The target was a bacterial methylmalonyl-CoA epimerase: MTKKINHIGVAVKSLEAAIPFYRDVLGMHFEGTEEVAEQKVRVAFLAVGESRIELLEPTDENSPVAKFLEKNGEGTHHIAYEVDDLEAALTRLKEQGVRLIDETPRLGAHDTKIAFLHPKSSGGVLTELCQGH

The starting antibody Fv, numbered sequentially along its heavy (HC) and light (LC) chains, was: VH: QVQLQQSGPRLVRPSQTLSLTCAISGDSITSRYTTWSWIRQSPSRGLEWLGRTSANSKVRNYYAVSVKSRITVNPDTSRNQFTLQLNSVTPEDTALYYCARDHRFLAAFGFFYYWGQGTLVTVSS VL: QSALTQPASVSGSPGQSITISCTGTSSDVGFGILVSWYQQHPDKAPKVLLYDGDLRASGVSSRFSGSKSGNTASLTISGLQAEDQADYHCSSEISNNIEVFGGGTKLTVL

All structures and binding outcomes here were computational predictions, and none was measured.

## Mutant 1: HC V59A, HC Y114K

HC V59A with HC Y114K was expected to reduce affinity, so the starting design remained the parent. In CDR-H2, HC V59 had rested against target R106, L107 and K113, whereas the shorter alanine reached only L107. HC N56 also lost its hydrogen bond to target D111. Since HC Y114 had only grazed target E38, trimming the valine seemed the likelier cause.

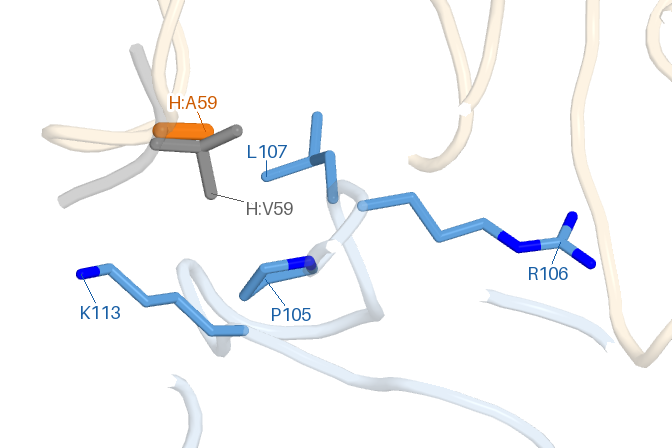
HC V59A is shown near target R106, L107 and K113, with the old side chain gray, the new one orange and target residues blue. Here and below, any dashes link polar atoms that lie close in one sampled model; the text counts only contacts that most of the models share.

## Mutant 2: HC R32Y, HC R104K, LC F31Y

Combining HC R32Y, HC R104K and LC F31Y was predicted to be severely damaging. No reliable binding arrangement emerged, leaving only the parent's contacts as clues. HC R32 and HC R104 had formed salt bridges with target E34 and D102, respectively. Tyrosine would remove the first charge, and lysine would shorten the reach of the second. LC F31 had lain against target I101, H118 and P119.

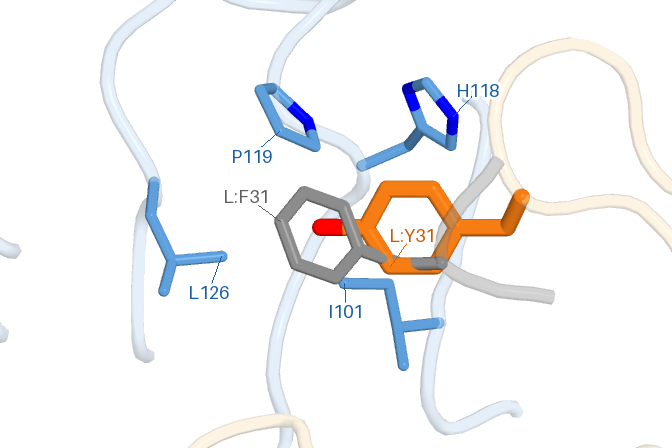
LC F31Y is shown beside target I101, H118, P119 and L126.

## Mutant 3: HC N56D, HC L106M

HC N56D plus HC L106M was expected to reduce affinity sharply, and the complex could not be modelled with confidence. HC N56 had hydrogen-bonded to target D111, which an aspartate might repel. In CDR-H3, HC L106 had nestled against target L56 and H77, where flexible methionine may have fitted less well.

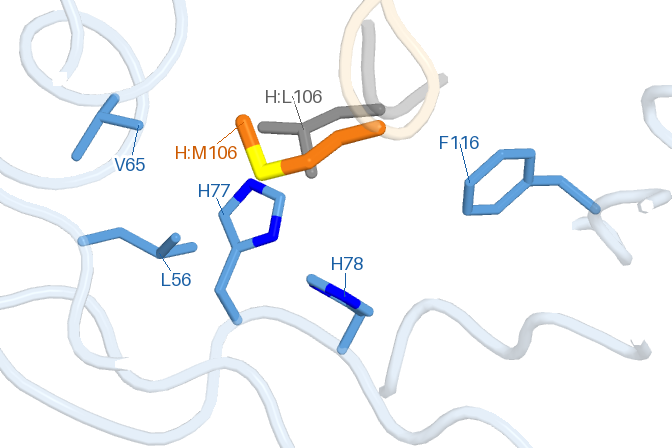
HC L106M appears among target L56, V65, H77, H78 and F116.

## Mutant 4: HC F109R, LC F31S

HC F109R and LC F31S were together predicted to be advantageous, and this mutant became the parent. Serine gave up the ring's contacts with target I101, H118 and P119, while HC position 109 had no stable partner before or after. Elsewhere, HC A108 gained contact with target P64 and HC L106 lost contact with target L56. These shifts did not readily explain the gain.

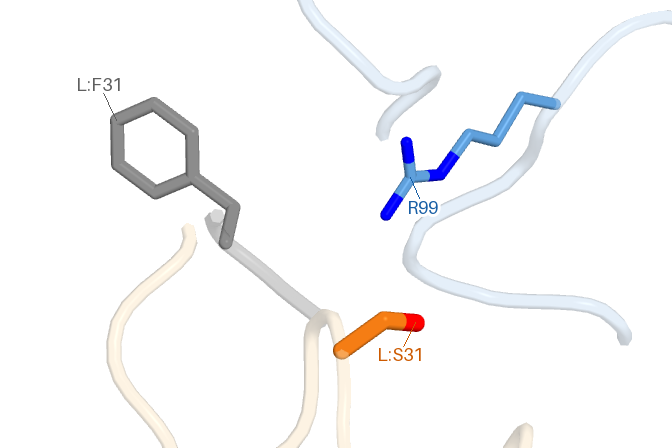
LC F31S is shown near target R99, with the old binder laid onto the new pose.

## Mutant 5: HC F105Q, LC N97S

The pair HC F105Q and LC N97S was predicted to be highly damaging, with no dependable bound model. HC F105 had sat against target V36, Q39, V41 and V43, a largely hydrophobic patch that probably suited polar glutamine poorly. LC N97 had hydrogen-bonded to the backbone and side chain of target T104, which serine might have struggled to reach.

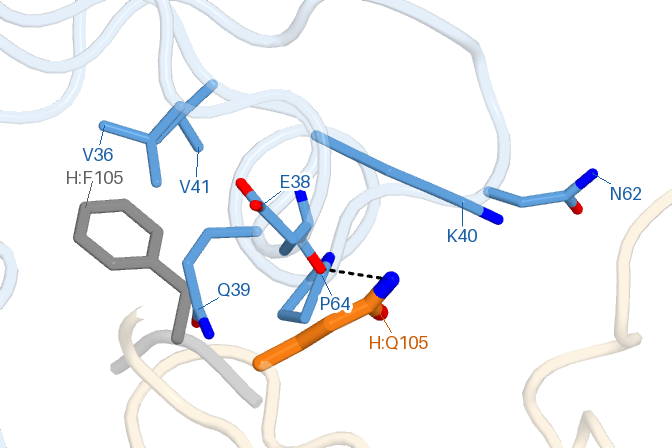
HC F105Q appears with nearby target residues, including V36, Q39 and V41.

## Mutant 6: HC Y33W, LC S95N

HC Y33W with LC S95N was predicted to be tolerated without benefit, so the parent stayed. Like the CDR-H1 tyrosine, tryptophan hydrogen-bonded to target E34 and touched V36 and A109, though some packing moved from E34 to G108. Either aromatic donor apparently served. LC position 95 only brushed target E103 in both designs.

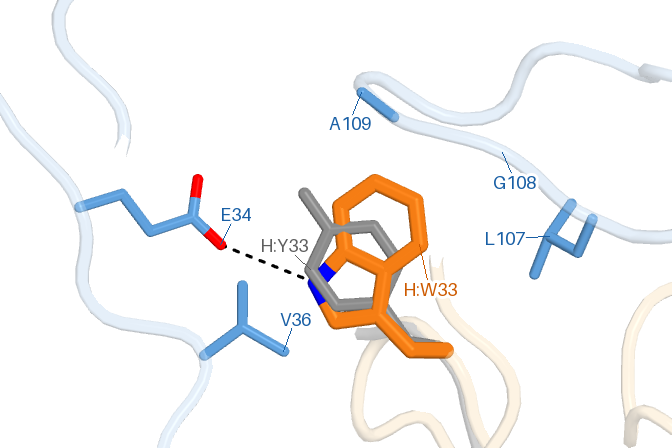
HC Y33W is shown with target E34, V36, G108 and A109.

## Mutant 7: HC L106F, LC S31D

Together, HC L106F and LC S31D were expected to reduce affinity and were not kept. Phenylalanine retained leucine's contact with target H77 and added L56, V65, H78 and F116. The aspartate gained a salt bridge to target R99 and a hydrogen bond to H118. However, HC Y33 lost its hold on target E34, and HC K58 its hydrogen bond to the target D111 backbone. The local gains may have come at the cost of fit elsewhere.

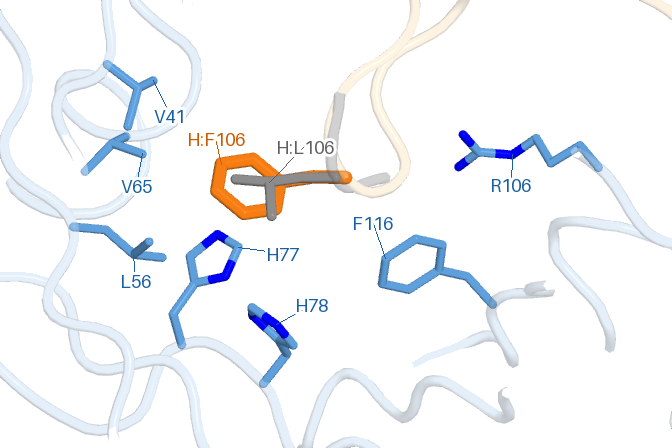
HC L106F appears among target L56, V65, H77, H78 and F116.

## Mutant 8: HC R60N, LC N96G

HC R60N plus LC N96G was expected to enhance affinity, and both swaps entered the parent. The first removed a salt bridge to target E87. The second exchanged packing against target T104 for a backbone hydrogen bond to E103, perhaps because glycine let CDR-L3 bend more freely. HC S54 also gained contact with target L107, while HC Y62 lost a hydrogen bond to target P105. Neither swap could be credited alone.

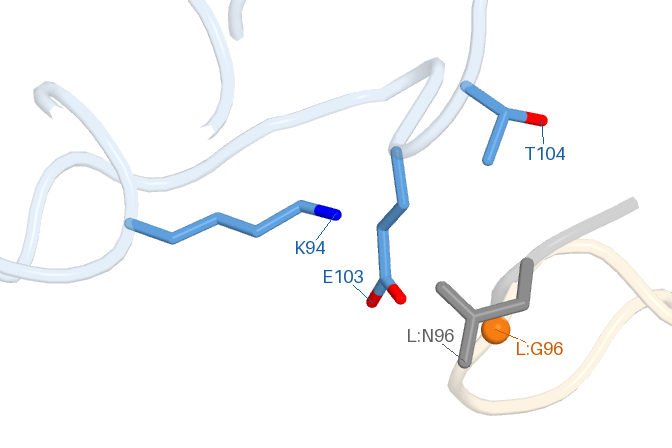
LC N96G is shown near target K94, E103 and T104.

## Mutant 9: HC T35D, HC F105Y

HC T35D and HC F105Y were jointly expected to reduce affinity greatly, and the binder could not be placed reliably. HC T35 had made no lasting target contact, so a charge there might have disturbed the antibody itself. The tyrosine added a hydroxyl where HC F105 had met target V36, V41 and V43. This mutant could not separate the two effects.

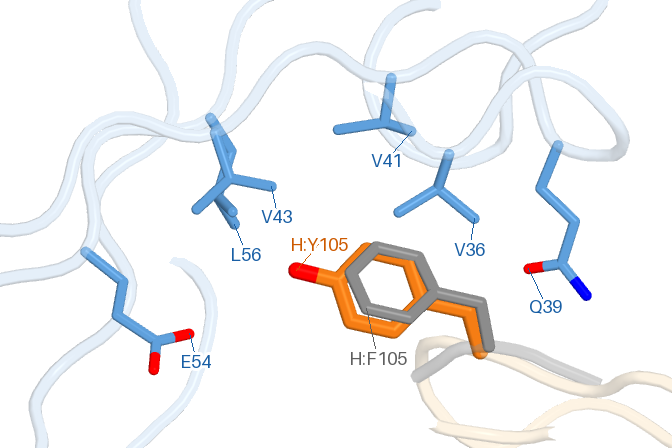
HC F105Y appears beside target V36, Q39, V41 and V43.

## Mutant 10: HC R104Y, HC F105Y, HC A108I

The CDR-H3 swaps HC R104Y, HC F105Y and HC A108I were predicted to be advantageous and were carried forward. HC R104 had paired with target D102 but sat near positively charged target R106. Neutral tyrosine lay against R106 and L107 and hydrogen-bonded to the L107 backbone. HC R109 took over the D102 salt bridge, along with the proximity to R106.

The larger HC I108 kept contact with target P64 and added Q39. HC Y105 packed against target V36 and Q39, losing V41 and V43 but retaining the backbone hydrogen bond to Q39. Tyrosine was thus acceptable in this setting, casting suspicion on HC T35D in the previous mutant.

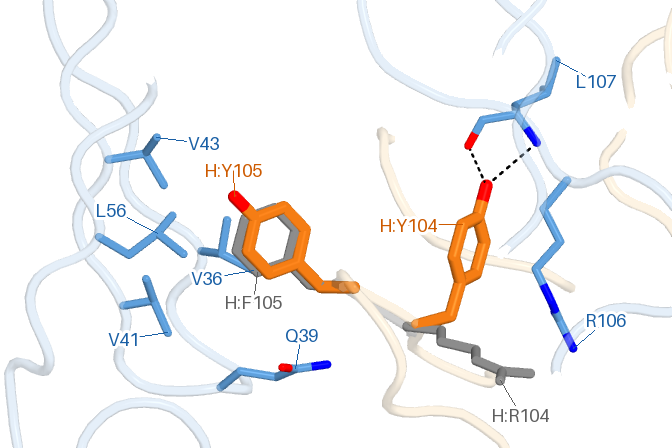
HC F105Y and HC R104Y are shown with target V36, Q39, R106 and L107.

## Mutant 11: HC N56Y, LC Y51N, LC N97D

For HC N56Y, LC Y51N and LC N97D, the prediction was a large loss of affinity, without a trustworthy complex. LC N97 had hydrogen-bonded to the backbone of target I101, E103 and T104. Aspartate would lack its side-chain donor and bring negative charge to an acidic loop. The other swaps may have disrupted HC N56's contact with target L107, or framework residue LC Y51's contacts with target N62 and P64.

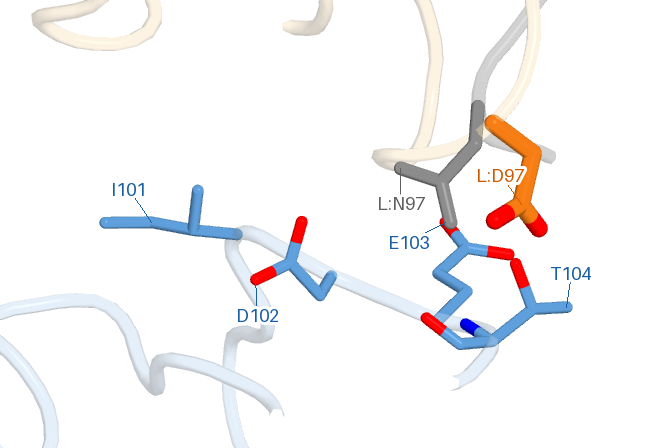
LC N97D is laid onto the parent's pose beside target I101, D102, E103 and T104.

## Mutant 12: HC N56F, HC H103R, LC Y51N

HC N56F, HC H103R and LC Y51N were predicted to be very damaging in combination, leaving the binding geometry uncertain. HC H103 had fitted against target E38 and Q39, and arginine, although complementary in charge to E38, might have been too long. As in the previous mutant, crowding at target L107 or losing the ring against target P64 could also have been responsible.

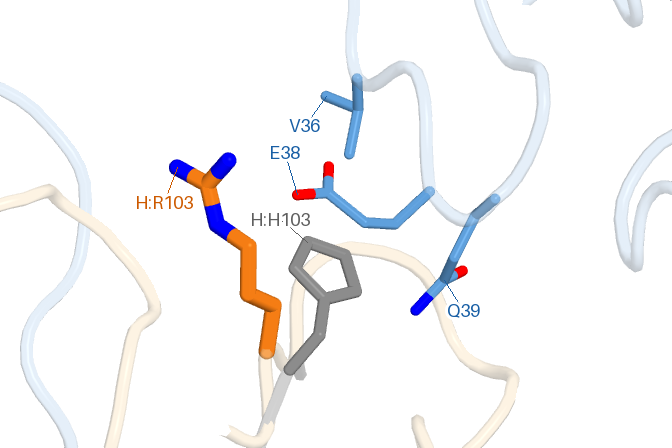
HC H103R is overlaid on the parent's pose near target V36, E38 and Q39.

## Mutant 13: HC H103L, HC Y105I

HC H103L with HC Y105I was expected to reduce affinity steeply. Between them, the new residues still touched target V36, E38 and Q39, but the backbone hydrogen bond to Q39 moved from HC position 105 to 103. HC K58 lost its salt bridge to target D111, and HC L106 its contact with target F116. The rings may therefore have helped to seat the loop.

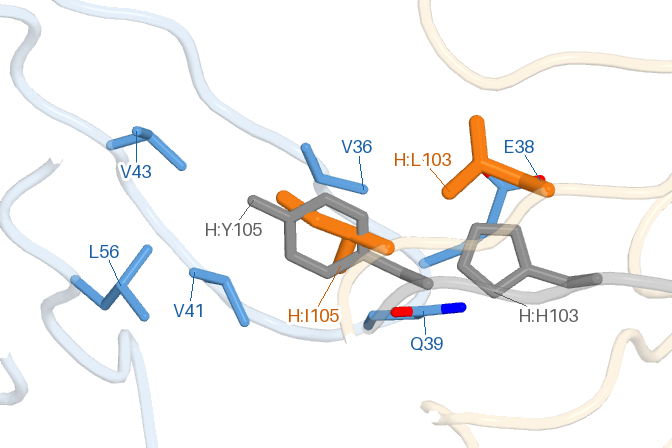
HC Y105I and HC H103L appear with target V36, E38, Q39 and V41.

## Mutant 14: HC Y33W, HC N56L, LC Y51A

The set HC Y33W, HC N56L and LC Y51A was predicted to be strongly damaging and gave no convincing bound structure. HC Y33 had touched target V36, but tryptophan there had been tolerated earlier, making the other swaps likelier causes. Leucine removed a polar amide beside target L107. Alanine removed the side chain that had covered target P64 and hydrogen-bonded to the N62 backbone.

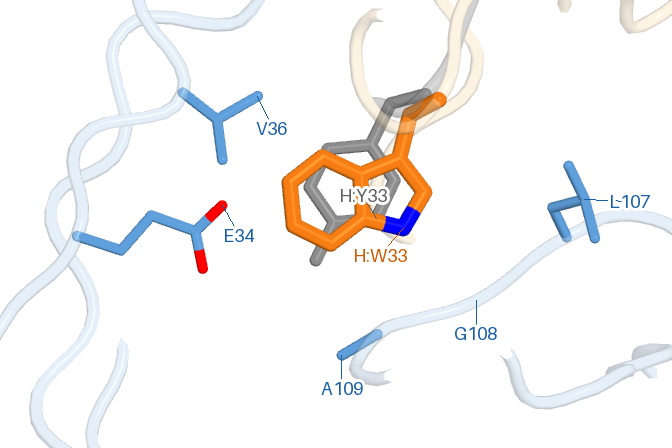
HC Y33W is superimposed on the parent's pose near target E34, V36 and A109.

## The resulting design

Mutant 10 was the best overall, with a confidently modelled interface and predicted binding far better than at the start. It carried HC R60N, R104Y, F105Y, A108I and F109R, plus LC F31S and N96G.

Its sequence was: VH: QVQLQQSGPRLVRPSQTLSLTCAISGDSITSRYTTWSWIRQSPSRGLEWLGRTSANSKVNNYYAVSVKSRITVNPDTSRNQFTLQLNSVTPEDTALYYCARDHYYLAIRGFFYYWGQGTLVTVSS VL: QSALTQPASVSGSPGQSITISCTGTSSDVGSGILVSWYQQHPDKAPKVLLYDGDLRASGVSSRFSGSKSGNTASLTISGLQAEDQADYHCSSEISGNIEVFGGGTKLTVL

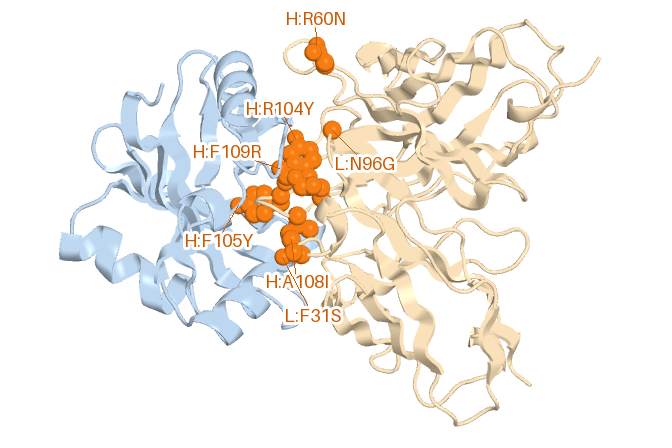
The final complex is shown with the target pale blue, the binder pale orange and side chains differing from the start as orange spheres.

## What this target wanted

The predictions favored an interface centered on CDR-H3. Rings at HC 103 and 105 covered target V36, E38 and Q39, and leucine at HC 106 met target F116. The best combination added HC Y104 against target R106 and L107, hydrophobic HC I108 against target P64, and positive HC R109 opposite target D102.

Around this core, the favored design matched charges: HC R32, K58 and R101 faced target E34, D111 and E38, respectively, and LC D52 and D54 faced target K67. It also kept valine at HC 59 and compact asparagine at HC 56 beside target L107, with LC Y51 and LC N97 hydrogen-bonding to the target backbone.

The predictions disfavored mutants that removed the rings at HC 103, HC 105 or LC 51, replaced HC N56, HC L106 or LC N97, shortened HC V59, or put aspartate at HC 35. Because every mutant combined swaps, these preferences remained inferences. Extra contacts alone did not ensure better predicted binding.